The surface covered by this nanobody was made up of a loop near the target's N-terminus, a patch of β-strands with an exposed edge, and the side of a helix. The target was a NifB/NifX family molybdenum-iron cluster-binding protein from an uncultured Cohaesibacter species, possibly a single domain of it. All structures and effects described here come from prediction, and real binding may differ.

Target sequence: MKIAISTTGNDLSAPVEPKFGRTPYFLIFDTETNTFELIENTMREATGGAGIKAAETIVKRKAQCVITGDCGPKALHALKRSGIKILSAKDVLVSEAIDLCHSNALIEL

Starting nanobody: DVQLVESGGGLVQPGGSLRLSCAASESVVGTNDMAWYRQGPGEQRELVAVIMASGLLIYADSVKGRFTISRDNAKNMVYLLMSNLRPEDTAVYYCNRLGKRPWGQGTQVTVSS

Structure prediction before any mutation:
Amino acid sequence: MKIAISTTGNDLSAPVEPKFGRTPYFLIFDTETNTFELIENTMREATGGAGIKAAETIVKRKAQCVITGDCGPKALHALKRSGIKILSAKDVLVSEAIDLCHSNALIEL
Amino acid sequence: DVQLVESGGGLVQPGGSLRLSCAASESVVGTNDMAWYRQGPGEQRELVAVIMASGLLIYADSVKGRFTISRDNAKNMVYLLMSNLRPEDTAVYYCNRLGKRPWGQGTQVTVSS
């Protein structure tokens, strides 16, 4: 399963970014291979629709789950229509969010 | 202060193998998330591999299937076994607890014919 995690950096010790559409990066974690890849969010500076454009990026990368601090209503709707689960992780590092996800301790939005 | 000393780098031909070692000054390896990072010429330092305190192994996609992180808690050692090396793997390699500073001196790996 592929999980997209909004984050401020290129390290598992970076925090989960609270705003989905404005995050600098998405970290794509593959739970079957335990590998990661970092993707720059090139639409974070958009004057409108940043959350929708971020959701399109996640759908194209075939992630089945998103971990973020928060998610705007339009982006949330777009992700849910694509069958993508959205989990909230606030005030945690990417590494902690991965652990919490494995233990089913994250709250679905 | 925890000190971490990297060793085992060198010059190797493409397709070759190297084993990097990281010696910790204190008993921290089994209770911390331990990581290898690398920094190529003119590049930012990037995460390569992590062994979580839980034992979970995590790799950058670029090294999947070629690199193996491991540890020996009794000896306070972390290792990185690198195989099928490519010129793109040329970098200074650093060991640390995940996200912690300061950085050690690192060990140079050069992959060149």

Residues are numbered sequentially along each chain, without an antibody numbering scheme. At the start, the binder's framework residue Tyr37 hydrogen-bonded to target Asp11, while its Leu47 lay against target Leu12 and Phe36. CDR2 ran along the strand edge, and CDR3 met the loop. Each mutant was built on and compared with the template, meaning the best design up to that point.

The first mutant combined M52H and L98Y. In the binder, Met52 of CDR2 had grazed target Ser95 and Asp99, and Leu98 of CDR3 had rested on target Leu12 and Ser13. The pair was predicted to be strongly deleterious, leaving no reliable binding pose. Rigid rings may have fitted poorly where aliphatic chains had been, though either mutation could have been responsible.

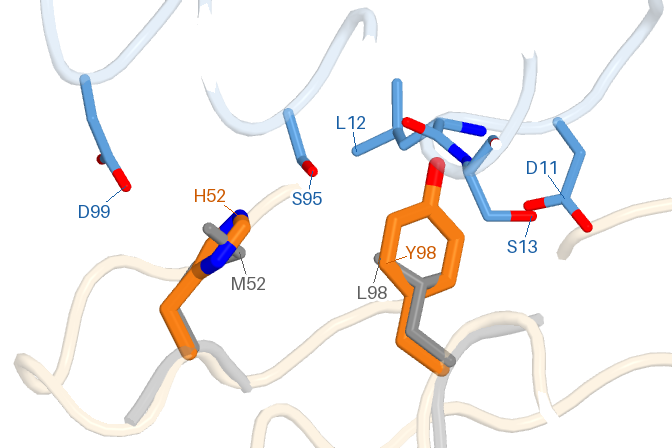
L98Y and M52H laid onto the template's pose, with old side chains in gray, new ones in orange, and target Leu12, Ser13, Ser95 and Asp99 in blue. These views use one predicted model apiece and draw its polar contacts as dashes; the discussion ignores those that don't recur across predictions.

L56F and I58Y both lay in CDR2, where Leu56 had brushed target Asn34 and His102, and Ile58 had sat against target Leu12, Phe29 and Phe36. The prediction was strongly deleterious, with no dependable placement of the nanobody. That hydrophobic patch may have had too little room for tyrosine.

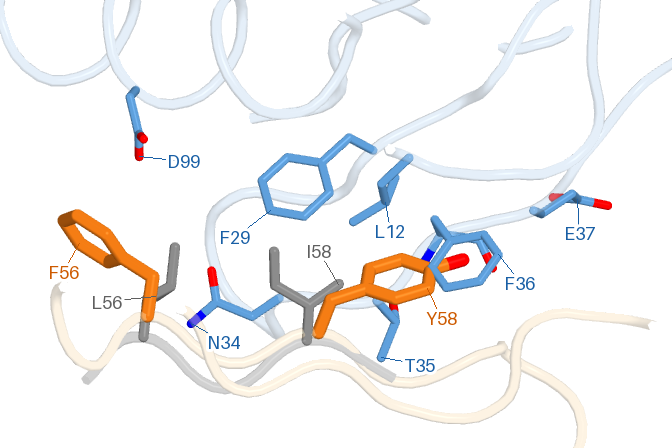
I58Y and L56F laid onto the template's pose near target Leu12, Phe29, Asn34 and Phe36.

The next mutant carried L56F, L57E, I58K and G99I. Besides the binder's Leu56 and Ile58, it replaced Leu57, which had skimmed target Asn34, and CDR3's Gly99, which had lain lightly against target Asp11 and Ser13. This set was predicted to be highly deleterious, and the pose became uncertain. Burying a lysine's charge in the hydrophobic patch was one plausible cost among several.

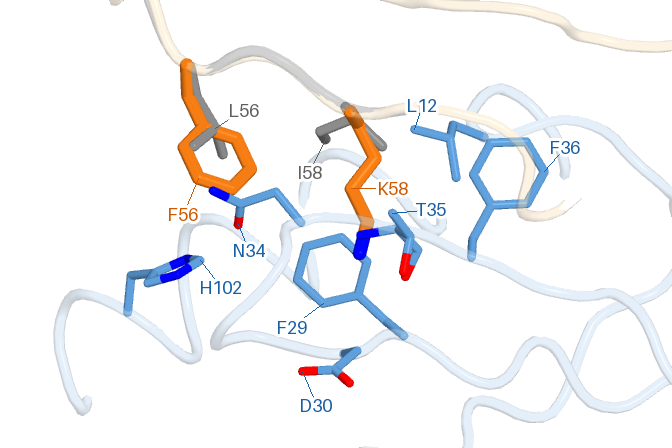
I58K and L56F laid onto the template's pose beside target Leu12, Phe29, Phe36 and His102.

M52N and Y59N replaced the binder's methionine near the helix and its CDR2 tyrosine, whose backbone had hydrogen-bonded to the backbones of target Asn34 and Phe36. Together they were predicted to be strongly deleterious. No trustworthy pose emerged, so there were no new contacts to explain the loss.

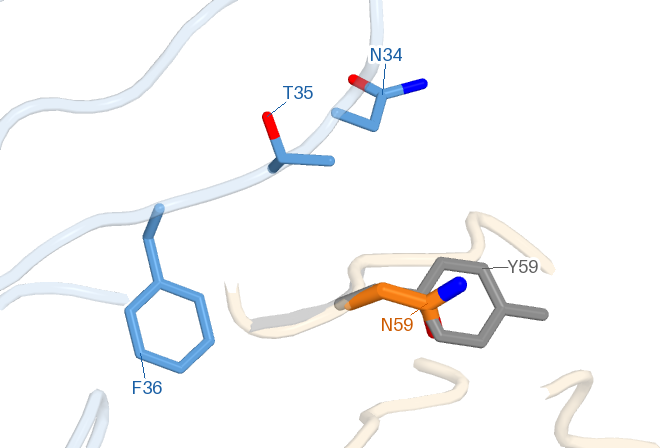
Y59N laid onto the template's pose alongside target Asn34, Thr35 and Phe36.

I58Y was then paired with G99A, altering the binder's isoleucine on the hydrophobic patch and its glycine beside target Asp11 and Ser13. A strongly deleterious effect was predicted, again without a credible pose. Every replacement of binder Ile58 so far had accompanied such a loss, suggesting that the patch disfavored polar or charged tips, although none had been tested alone.

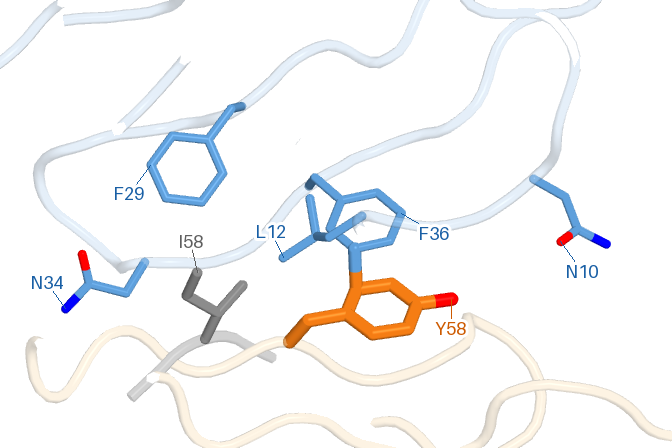
I58Y with target Leu12, Phe29, Asn34 and Phe36.

L57Q and Y59N changed the CDR2 leucine that had grazed target Asn34 and the tyrosine bonded to the strand edge. This mutant was predicted to be beneficial and became the template. Binder Gln57 still only grazed Asn34, and Asn59 kept the backbone hydrogen bonds, so these contacts did not explain the gain. Polar side chains may simply have suited partly exposed positions. Since Y59N was tolerated here, M52N became the likelier cause of the earlier loss.

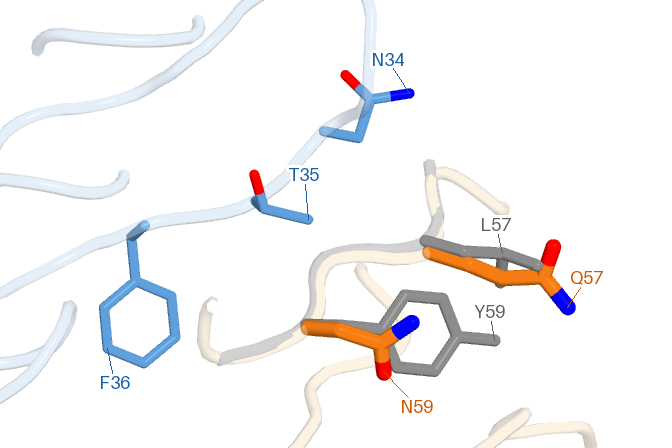
Y59N and L57Q next to target Asn34, Thr35 and Phe36.

N59I and L98T came next, replacing the binder's new asparagine at the strand edge and its leucine on target Leu12 and Ser13. The combination was predicted to be deleterious. Binder Ile59 preserved the backbone pairing, Thr98 formed a hydrogen bond involving the backbone with target Ser13, and Tyr37 gained packing against target Asp11. In this setting, the new bond may not have repaid the loss of leucine's hydrophobic contact.

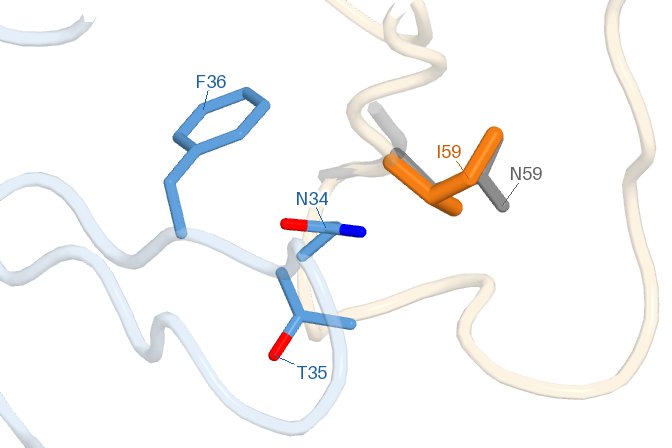
N59I beside target Asn34, Thr35 and Phe36.

S54N, L56I, Q57R and N59Y all fell in CDR2. Ser54 had made no lasting contact, Leu56 and Gln57 had brushed target Asn34, and Asn59 had paired with the strand. The mutant was predicted to be markedly deleterious. Binder Asn54 came just within reach of target Asp99, and Ile56 of His102, while the strand pairing held. In the framework, Tyr37 hydrogen-bonded to target Asp11 and Arg45 to target Asn10. These added contacts offered no explanation for the decline.

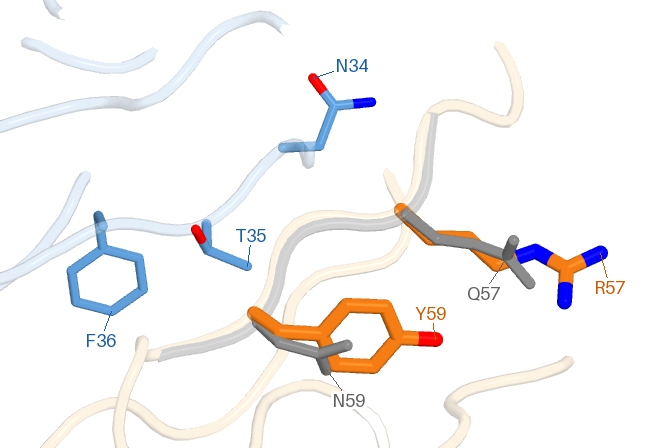
N59Y and Q57R near target Asn34, Thr35 and Phe36.

L56S and N59F exchanged the binder's leucine at the fringe of target Asn34 and its strand-pairing asparagine. They were predicted to be strongly deleterious. Binder Ser56 lost steady contact, Phe59 kept the backbone bonds, and Tyr37 bonded to target Asp11. Shortening the leucine may have removed useful cover at the rim, or the phenyl ring may have been poorly accommodated.

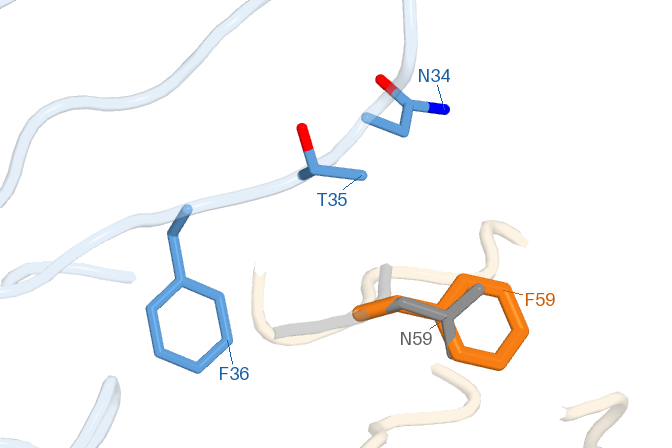
N59F alongside target Asn34, Thr35 and Phe36.

L56I and N59Y were then tried as a pair, at the same binder positions beside target Asn34 and Phe36. The predicted effect was deleterious. Both positions retained their contacts, and binder Tyr37 again bonded to target Asp11, leaving the cause unclear. The loss was smaller than when S54N and Q57R had been included, which suggested that at least one of those had added a cost.

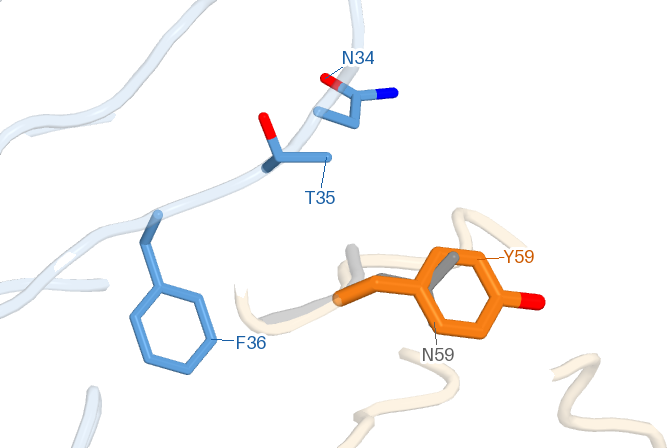
N59Y against target Asn34, Thr35 and Phe36.

V50G and G99D replaced a CDR2 valine that had leaned on target Leu12 and the CDR3 glycine that had skimmed target Ser13. This mutant was predicted to be severely deleterious and had no reliable pose. Removing the valine could have left a cavity, while the new aspartate could have been repelled by target Asp11.

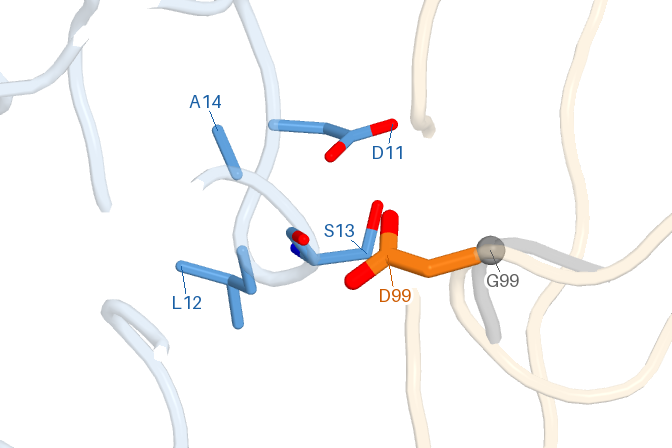
G99D laid onto the template's pose near target Asp11, Leu12, Ser13 and Ala14.

Another mutant joined S54K, I58M, N59I and L98T. In the binder, Ser54 had lacked a steady partner, Ile58 had covered target Leu12, Phe29 and Phe36, Asn59 had paired with the strand, and Leu98 had rested on the loop. The set was predicted to be beneficial, and all four mutations entered the template.

Binder Met58 kept both phenylalanines but traded target Leu12 for target Ile98 on the helix, a reach that plausibly reflected its flexible, unbranched chain. Binder Thr98 hydrogen-bonded backbone to backbone with target Leu12 and Ser13, and also bonded to Ser13 through its side chain. Lys54 lightly touched target Asp99, and Ile59 maintained the pairing. Elsewhere in the binder, Asp33 bonded to target Ser95, Tyr37 engaged target Asn10, and Leu47 left target Asp11. Because N59I and L98T alone had been unfavorable, the gain appeared to depend on S54K, I58M or both, perhaps through a small shift in how the nanobody sat.

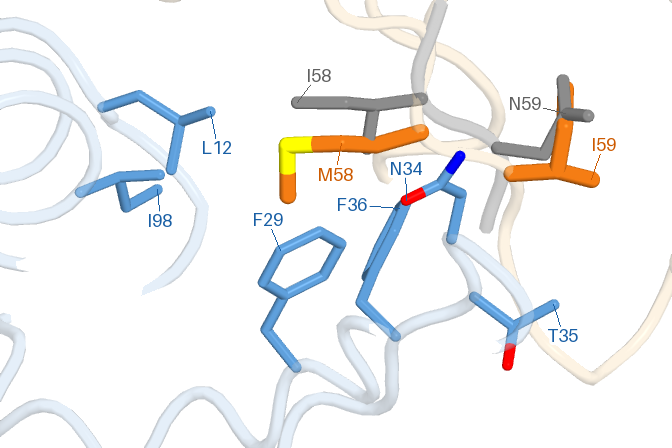
I58M and N59I with target Leu12, Phe29, Asn34, Phe36 and Ile98.

D33I and G99A altered the CDR1 aspartate now bonded to target Ser95 and the CDR3 glycine near target Asp11 and Ser13. The prediction was strongly deleterious, with no well-defined pose. Isoleucine could not have made the aspartate's hydrogen bond, but G99A was also suspect, since glycine permits backbone conformations that alanine resists.

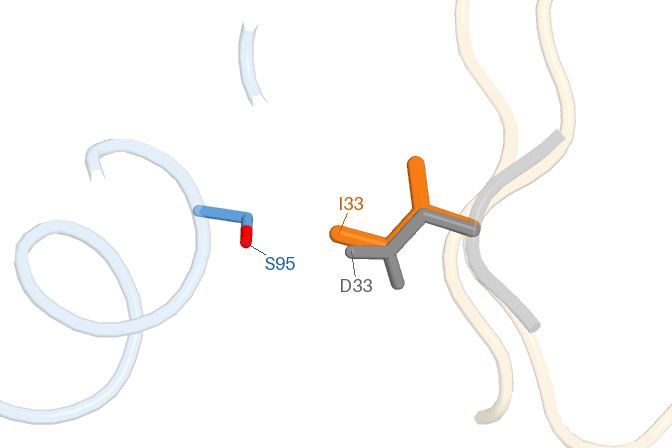
D33I laid onto the template's pose near target Ser95.

K54S and Q57P changed CDR2 residues that had only brushed target Asp99 and Asn34, respectively. They were predicted to be deleterious. Those light contacts survived, but binder Tyr37 moved from target Asn10 to Asp11, Arg45 lost its bond to Asn10, and Met58 picked up target Leu12. Losing a positive charge near the acidic helix, or constraining the backbone with proline, may have shifted the pose.

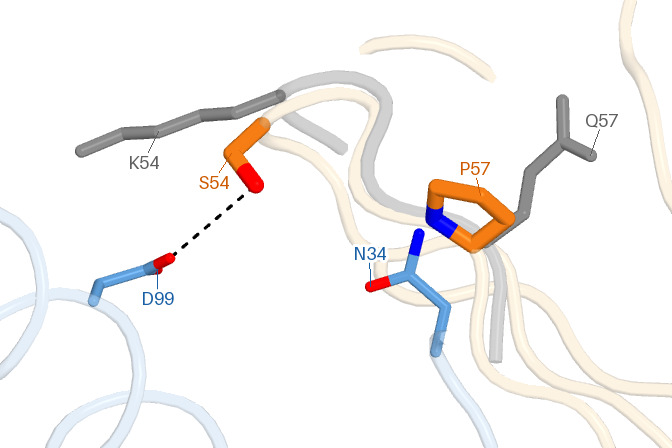
K54S and Q57P beside target Asp99 and Asn34.

M52K and A53V replaced neighbors in CDR2, of which Met52 had lain against target Ser95 and Ala53 had made no stable contact. The pair was predicted to be beneficial and was carried into the template. Binder Lys52 formed a salt bridge with target Asp99, hydrogen-bonded to the backbone of target Ser95 and packed against target Ile98. Lysine seemed well matched to this spot, offering a long nonpolar stem and a positive tip, whereas the shorter histidine and asparagine had appeared in unfavorable mutants. Val53 stayed out of contact, making M52K the likelier contributor, though it was not isolated. The gain came despite binder Asp33, Val50 and Leu56 losing their contacts with target Ser95, Leu12 and Phe29, respectively.

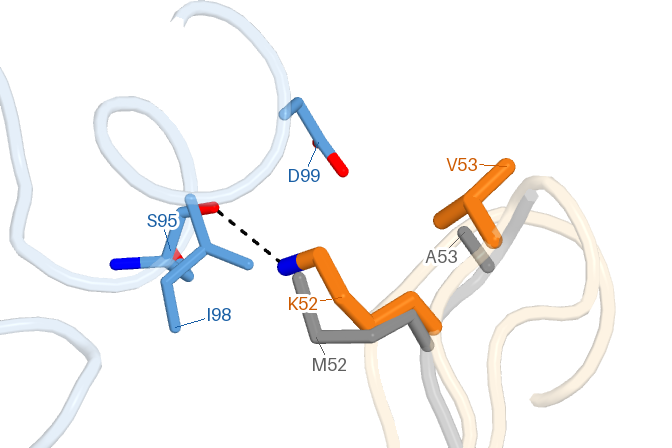
M52K and A53V near target Ser95, Ile98 and Asp99.

I59V and R97E changed the binder's strand-pairing isoleucine and a CDR3 arginine that had bonded to target Ser13 through a backbone group. A strongly deleterious outcome was predicted. Val59 kept the pairing, but Glu97 had no lasting contact. Binder Tyr37 switched from target Asn10 to Asp11, Asp61 lost its bond to target Thr35, and Val50 and Met58 settled on target Leu12. Reversing a charge near the loop bearing Asp11 may have unsettled CDR3.

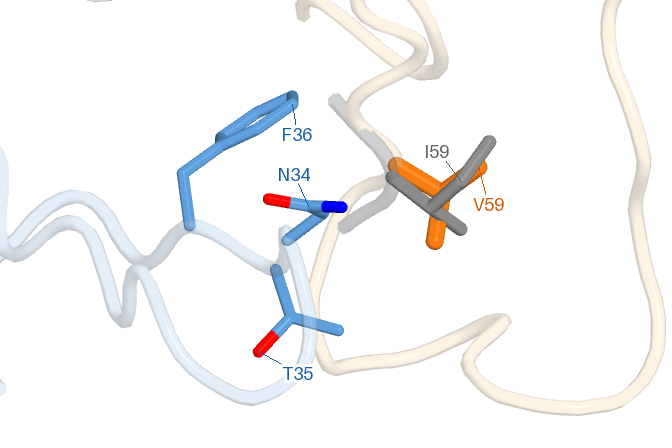
I59V alongside target Asn34, Thr35 and Phe36.

M58L and I59L replaced the binder's methionine on target Phe29, Phe36 and Ile98 and the adjacent isoleucine at the strand edge. These chemically conservative mutations were predicted to be highly deleterious. Binder Leu58 touched both phenylalanines and target Asn34 but no longer reached target Ile98, which Lys52 also lost. The pairing persisted, while Tyr37 left target Asn10 for Asp11. The shorter, branched leucine may have been unable to bridge strands and helix.

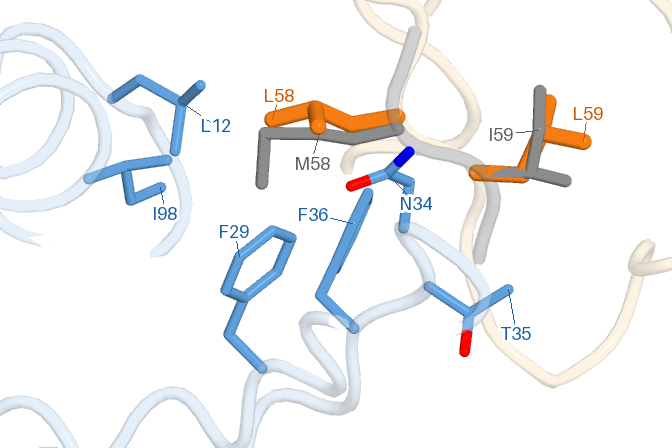
M58L and I59L with target Leu12, Phe29, Asn34, Phe36 and Ile98.

I59F and G99F altered the binder's isoleucine paired with target Asn34 and Phe36 and its glycine skimming target Asp11 and Ser13. This mutant was predicted to be strongly deleterious. Phe59 retained the backbone bonds and Phe99 pressed against Asp11 and Ser13, but binder Tyr37 again moved from target Asn10 to Asp11, and Lys52 lost its bond to target Ser95. The added bulk may have nudged the nanobody out of position.

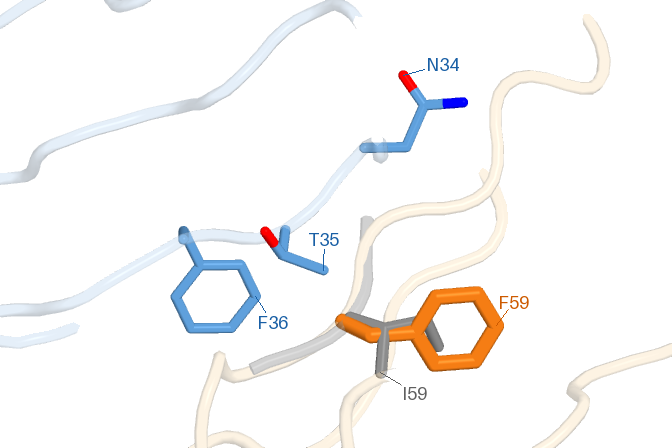
I59F beside target Asn34, Thr35 and Phe36.

The best design overall was the template carrying M52K, A53V, S54K, L57Q, I58M, Y59I and L98T. It was predicted to be far better than the starting nanobody, with a confidently modelled interface.

Final nanobody: DVQLVESGGGLVQPGGSLRLSCAASESVVGTNDMAWYRQGPGEQRELVAVIKVKGLQMIADSVKGRFTISRDNAKNMVYLLMSNLRPEDTAVYYCNRTGKRPWGQGTQVTVSS

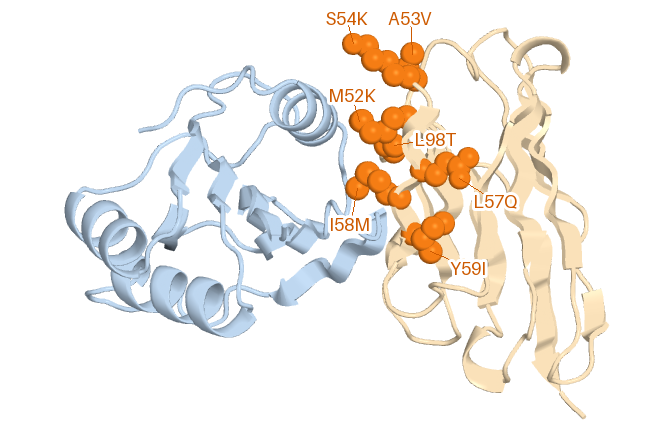
The whole final complex, with the target in pale blue, the binder in pale orange and side chains that differ from the start as orange spheres.

The predictions favored a binder that held the strands, helix and loop together. On the strands, binder positions 59 and 61 supplied backbone pairing with target Asn34 and Phe36. Many side chains at 59 preserved that pairing, although every return to an aromatic one accompanied a loss. The hydrophobic patch favored nonpolar cover from binder Leu47, Ala60 and a flexible Met58 reaching to target Ile98. The helix favored a long, positive side chain at binder position 52, facing target Asp99. The loop favored hydrogen bonding, with binder Arg97 and the small, polar Thr98 engaging target Ser13, and Tyr37 and Arg45 engaging target Asn10.

The predictions disfavored mutants with tyrosine, lysine or leucine at binder position 58, new acidic residues in CDR3, or any replacement of binder Gly99, though each was tested only alongside other mutations. Extra contact between binder Tyr37 and target Asp11 repeatedly accompanied poorer designs. Like charges also remained close, with binder Asp33 near target Asp99 and binder Asp61 near target Glu37, which suggested avoiding further negative charge against this surface.